Student: The target is the ATP-dependent Clp protease adaptor ClpS from a Bacteroidota bacterium.

Target sequence: MNADYINNPKMDEASSKRGGLNKFLILHNDDFHTFDYVVDALVEVCNHDSAQAEQCAYIAHYKGKCDIKKGRFDKLNVMKQELLEKELIVTIE

Starting nanobody: DVQLVESGGGVVQPGGSLRLSCVASGYTIRNSHMGWYRQAPGKEREKVAHITTKGTTEYADSAKGRFTISRDESKNTVYLQMNSLRPEDTAAYYCRAHDLLTADAYWGQGTLVTVSS

A model of the two together, with the target as the first chain:
């Protein structure tokens, strides 16, 4: 393992400028979880306020999916893993 | 080339039991929420039971206390144990998989359950 190379700040800054900043975390509708469960998960994991989380849950329910965050893959992937641990259906696109 | 194949349907008298199986091929159910749905003639398909990747279950009110969903990842199979069957349980029963990682959903072709005297 090369910890020194992995911790290079120039690599992180260059990585964010190569287009990783334009990925989207997508919440997909499922038939298992209540509206409130989904809202609470978005508030906790994605730092949405209640109104934004309710809107995202509503859109996912009626349109099938909703963009819930935009950003770098590595940051979105942390959120994705937390949401998957809550058994929500999420992808990065 | 993903297939979900249901089996175990048939004709049974009221008060009887059936065990439905849904075997997946070309696909592992490990990362999928699994569910059973049913559709009676002239009606919309309705949820019967669901089980998450971690084993959490939920049942429609009409199924609570009588039906049990379970999963066996080693056999790539989900089950629906149906007890105390009633004529209103007569329907085609469908297995559904919803993959958490890809968001893809798959349906089986169904197995018929008829509850009559």
């Amino acid at each position: 393992m090369n910890a020194d190379y992995i911790n290079n700040p120039k690599m992180d800054e260059a990585s964010s400028k190569r287009g990783g900043l334009n990925k989207f975390l997508i919440l997909h509708n499922d038939d298992f979880h209540t509206f409130d469960y989904v809202v609470d998960a978005l508030v906790e994991v994605c730092n949405h306020d209640s109104a934004q989380a309710e809107q995202c849950a509503y859109i996912a329910h009626y349109k099938g999916k909703c963009d819930i965050k935009k950003g770098r893959f590595d940051k979105l992937n942390v959120m994705k893993q937390e949401l998957l641990e809550k058994e929500l259906i999420v992808t990065i696109e | 080339d993903v297939q979900l194949v249901e089996s175990g349907g048939g004709v049974v008298q009221p008060g009887g039991s059936l065990r439905l199986s849904c075997v997946a091929s070309g696909y592992t159910i490990r990362n999928s929420h699994m569910g059973w749905y049913r559709q009676a003639p002239g009606k919309e398909r309705e949820k019967v039971a669901h089980i998450t990747t971690k084993g959490t279950t939920e049942y429609a009110d009409s199924a609570k206390g009588r039906f049990t969903i379970s999963r066996d990842e080693s056999k790539n199979t989900v089950y629906l144990q149906m007890n105390s069957l009633r004529p209103e349980d007569t329907a085609a029963y469908y297995c559904r998989a919803h993959d958490l990682l890809t968001a893809d959903a798959y349906w089986g072709q169904g197995t018929l359950v008829t509850v009559s005297s």

All structures and outcomes here are computed predictions, not measurements.

The first design changes the binder's H to R at position 98 and L to Y at position 100. Both original residues, in CDR3, touch target I89, and L100 also meets target E87. What happens?

Tutor: The pair is expected to hurt. R98 keeps I89 and hydrogen-bonds to the backbone of target N29, but Y100 trades both contacts for target L84. Binder H33 and K54 each lose an interaction with E87. Those losses may explain it, though neither change can be singled out.

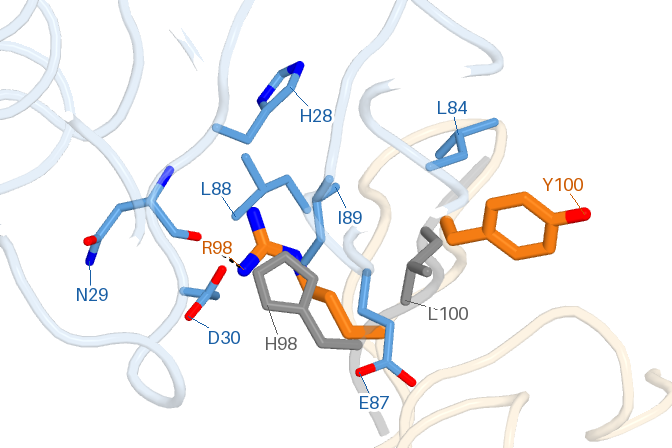
H to R at position 98 and L to Y at position 100 (old side chains gray, new orange), with target residues including N29, L84, E87 and I89 in blue. Here and below, any dashes link polar atoms that lie close in one sampled model; only those that persist from model to model count as bonds in the text.

Student: What about H to N at position 98 alone, replacing the ring against target I89?

Tutor: That is predicted to weaken binding. The placement of N98 is uncertain, so its contacts offer no firm explanation.

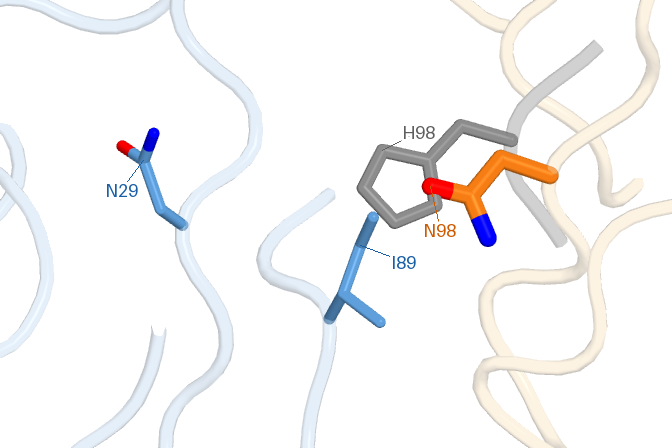
H to N at position 98, with target N29 and I89.

Student: Binder T102 in CDR3 only grazes target T91. How does T to L at position 102 fare?

Tutor: It is inferior by the score. Leucine finds no consistent partner, but so small a loss hardly explains the result.

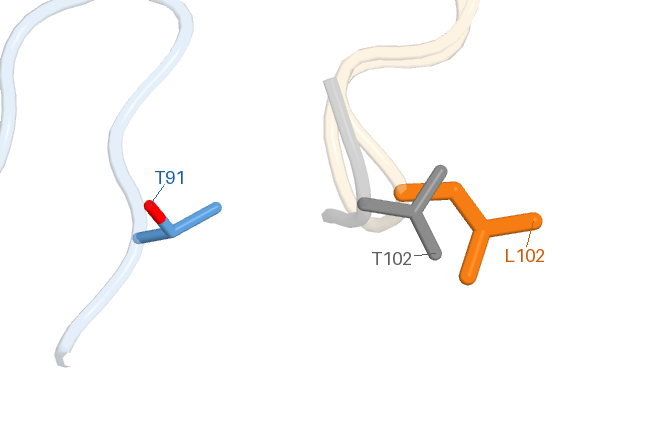
T to L at position 102, with target T91.

Student: Next come H to Q at position 33 in CDR1 and T to S at position 53 in CDR2. Binder H33 lies against target E87 and I89 and hydrogen-bonds to E87's backbone; T53 also bonds to E87.

Tutor: This is expected to be a weaker binder. Q33 keeps the backbone bond without the ring's packing, S53 only brushes E87, and binder L100 loses E87. Together they probably loosen the fit around that glutamate.

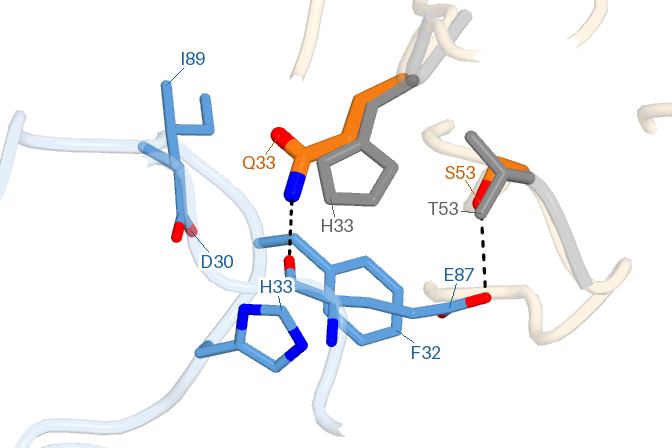
H to Q at position 33 and T to S at position 53, with target E87 and I89.

Student: And I to M at position 51 with T to I at position 52? In CDR2, I51 has no regular target contact, while T52 touches and hydrogen-bonds to target E87.

Tutor: Predicted binding is about the same, so the start remains the reference. M51 stays uninvolved. I52 loses the hydrogen bond but rests against target F32 and E87, which may compensate.

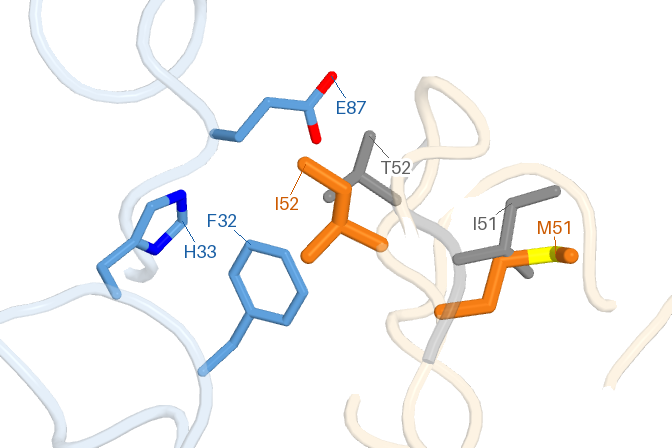
I to M at position 51 and T to I at position 52, with target F32, H33 and E87.

Student: What of T to H at position 53 with R to V at position 96? T53 hydrogen-bonds to target E87, and R96 in CDR3 forms a salt bridge with target D31.

Tutor: Together they are predicted to weaken binding. H53 touches E87 without the bond, V96 makes no lasting contact, and binder L100 loses E87. Either missing polar interaction could matter.

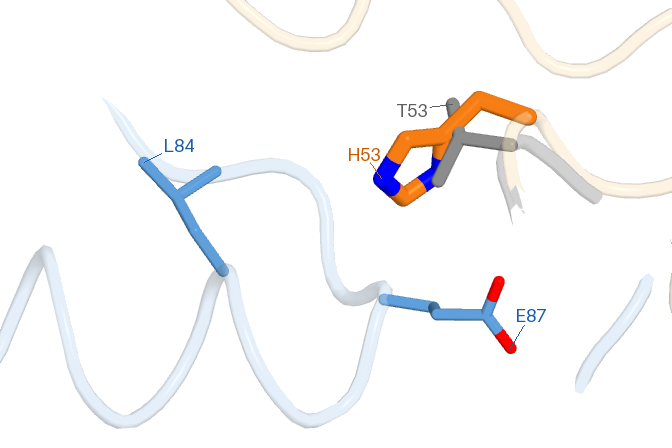
T to H at position 53, with target L84 and E87.

Student: Binder T56 in CDR2 just reaches target E87. What does T to Y at position 56 do?

Tutor: It is level with the reference by the score. The ring only skims target F32 and E87, apparently adding little.

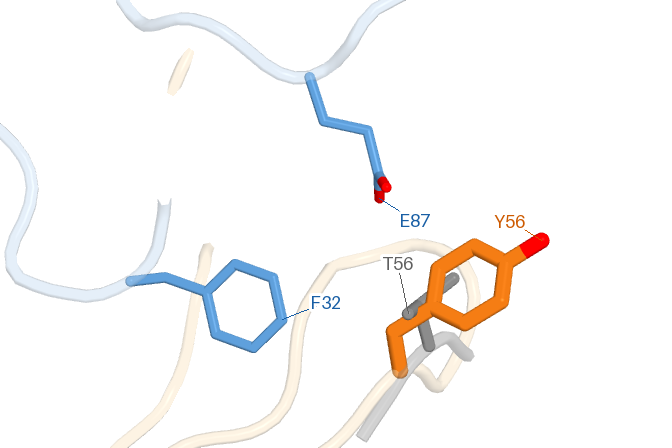
T to Y at position 56, with target F32 and E87.

Student: How about H to L at position 33 with E to N at position 58? Binder H33 has its backbone bond to target E87 and contacts with E87 and I89; E58 in CDR2 grazes target F32.

Tutor: These changes are expected to hurt. L33 sits against F32, E87 and I89, but its side chain cannot hydrogen-bond. N58 has no stable contact, and binder H50 loses target D31. The missing bond is a plausible cause, but it is not isolated.

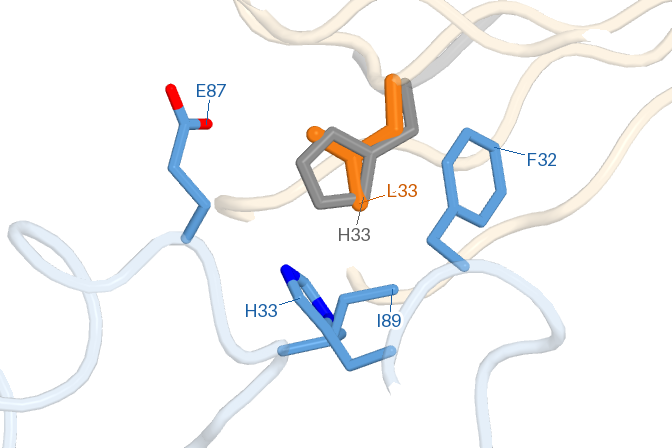
H to L at binder position 33, with target F32, H33, E87 and I89.

Student: And T to R at position 56, where threonine only brushes target E87?

Tutor: This is predicted to strengthen binding and becomes the reference. R56 forms a salt bridge with E87, hydrogen-bonds to target H33 and lies against target F32. Since tyrosine makes no difference, reach combined with positive charge probably matters more than bulk.

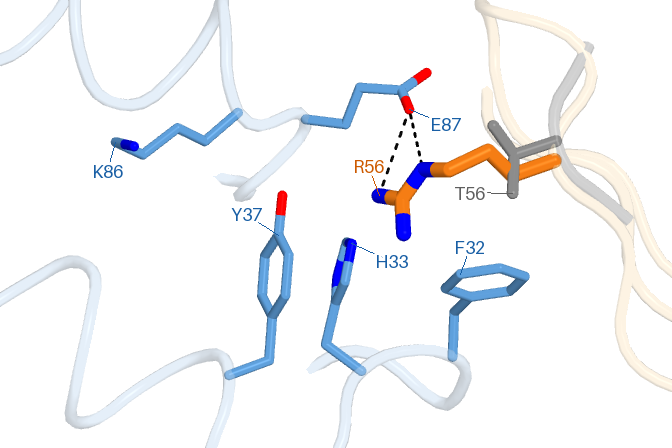
T to R at position 56, with target F32, H33 and E87.

Student: Binder D99 in CDR3 has marginal contact with target I89. What about D to E at position 99?

Tutor: Binding is expected to stay about the same, and the change is not kept. E99 is equally peripheral, and binder L101 loses target L84 at no evident cost.

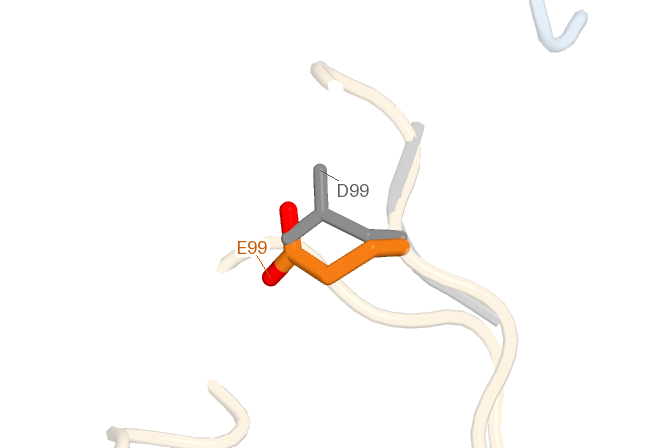
D to E at position 99, with no target residue close enough to draw.

Student: Next is K to T at position 54 in CDR2. The lysine forms a salt bridge with target E85 and bonds to its backbone, while touching target E87 and bonding to it through its own backbone.

Tutor: The design is inferior by the score. T54 keeps the E87 interactions and adds a hydrogen bond there, but loses E85. That suggests lysine's length and charge are worth more than the extra bond.

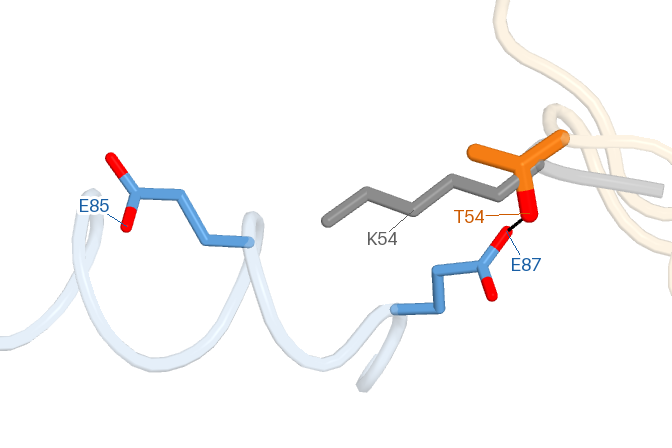
K to T at position 54, with target E85 and E87.

Student: What about T to R at position 52 with A to N at position 103? T52 now touches target F32 and E87, bonding to the latter, and A103 in CDR3 rests against target H28.

Tutor: This is expected to be a much weaker binder. R52 contacts F32, hydrogen-bonds to target H33 and forms a salt bridge with E87; N103 bonds to H28 and also touches target I89. However, binder R56 loses target F32 and H33, and binder H33 loses I89. The arginines may compete for one site, though N103 could also be responsible.

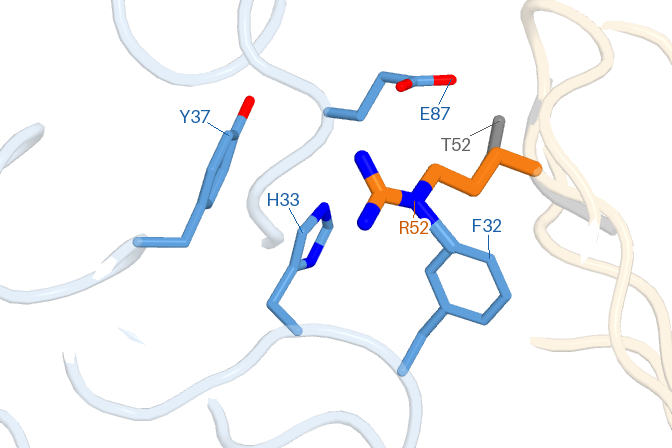
T to R at position 52, with target F32, H33, Y37 and E87.

Student: In the reference, binder E58 lies against target F32. What follows from E to F at position 58?

Tutor: Predicted binding hardly moves, so the reference stands. F58 meets target F32 and H33, and binder H33 gains F32. Meanwhile binder H50, R56 and L100 lose contact with target D31, F32 and E87 respectively, perhaps cancelling the gains.

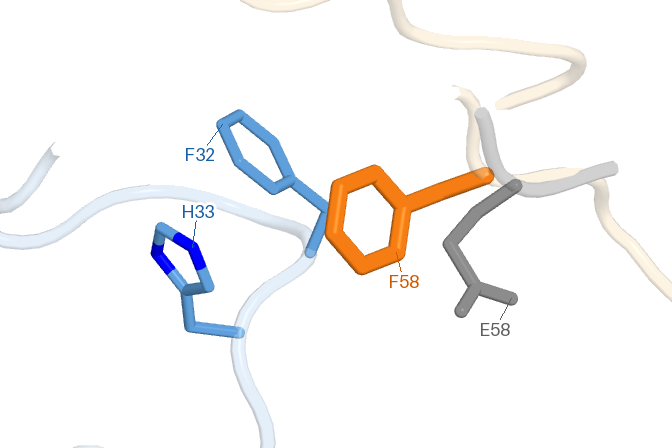
E to F at position 58, with target F32 and H33.

Student: Now D to E at position 99 comes with L to S at position 101. In CDR3, D99 grazes target I89 and L101 contacts target L84.

Tutor: The pair is expected to help, and both enter the reference. E99 remains peripheral. S101 keeps L84 and its backbone bonds to target K80, while binder L100 gains a backbone-to-backbone hydrogen bond with target V90. Binder R96 loses its salt bridge with target D31. Since E99 alone is neutral, serine is the likelier cause, perhaps letting the loop settle against the target strand.

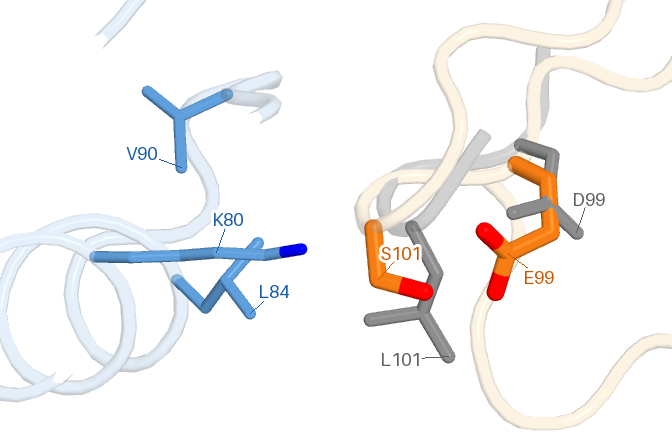
D to E at position 99 and L to S at position 101, with target K80, L84 and V90.

Student: Binder H50 in CDR2 currently touches target D31. How does H to M at position 50 fare?

Tutor: It is superior by the score and is carried forward. M50 reaches both D31 and target F32; a flexible, nonpolar side chain plausibly fits the aromatic ring better.

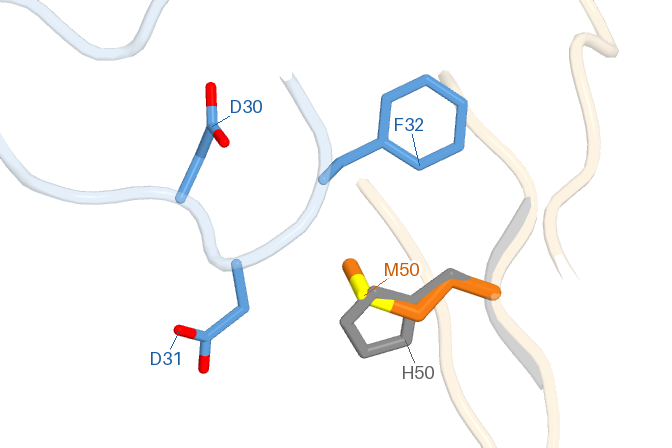
H to M at position 50, with target D30, D31 and F32.

Student: And A to P at position 103, where alanine sits against target H28?

Tutor: That is predicted to weaken binding greatly. Proline only skims target H28, T91 and E93, and binder S101 loses its bond to target K80. Proline's constrained backbone probably distorts the loop.

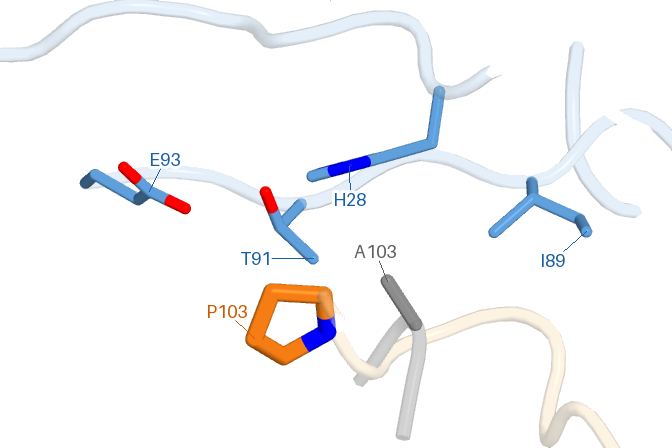
A to P at position 103, with target H28, I89, T91 and E93.

Student: What about E to L at position 58, where glutamate touches target F32?

Tutor: No real difference is predicted, and E58 stays. Leucine also touches F32. Glutamate, phenylalanine and leucine all manage that, which may explain the tolerance.

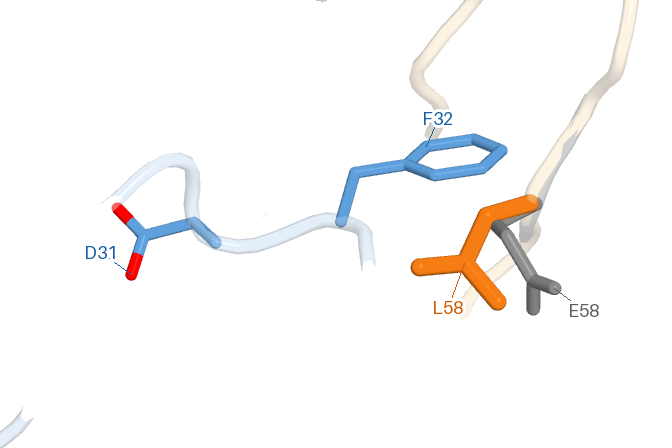
E to L at position 58, with target D31 and F32.

Student: And H to G at position 98, where histidine lies against target I89?

Tutor: It is expected to hurt. Glycine makes no persistent contact, and removing the ring probably costs both packing and loop stiffness.

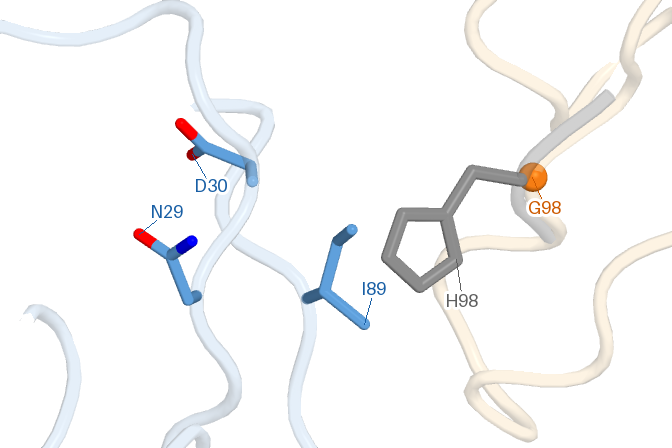
H to G at position 98, with target N29, D30 and I89.

Student: Which design comes out best overall?

Tutor: The one combining H to M at position 50, T to R at position 56, D to E at position 99 and L to S at position 101. It is expected to be a much stronger binder than the start, with a confidently modelled interface.

Final sequence: DVQLVESGGGVVQPGGSLRLSCVASGYTIRNSHMGWYRQAPGKEREKVAMITTKGRTEYADSAKGRFTISRDESKNTVYLQMNSLRPEDTAAYYCRAHELSTADAYWGQGTLVTVSS

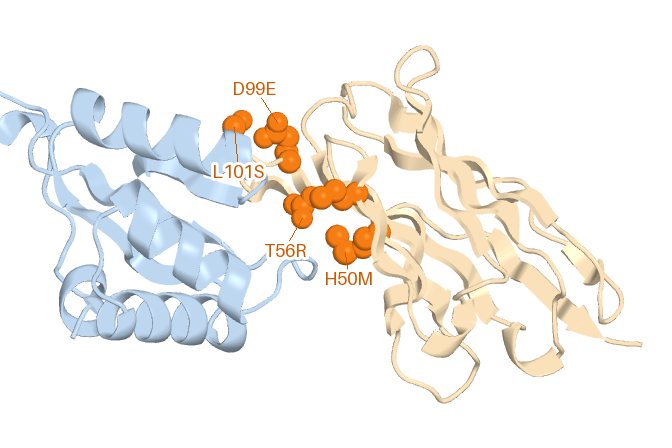
The final complex, with the target pale blue, the binder pale orange and side chains that differ from the start as orange spheres.

Student: What does this target want from a binder?

Tutor: The predictions favor surrounding target E87 with hydrogen-bonding partners: binder H33, T52, T53, K54 and R56. Long, positive side chains suit positions 54 and 56, pairing with target E85 and E87. Beside target F32, methionine is favored at binder position 50, while 58 accepts varied side chains and 52 appears to tolerate isoleucine. Framework K47 bonds to the backbone of target D31, though no design varies it.

In CDR3, the predictions favor H98 and L100 against target I89, and small residues at 101 and 103, which seem to let the backbone bond to target K80 and V90.

They disfavor proline at 103, shrinking H98, giving up K54's charge and leucine at 102. Less certainly, because those changes come in pairs, they argue against replacing binder H33 or T53, or adding an arginine at 52 beside R56. New contacts often fail to improve predicted binding when existing ones are lost in exchange.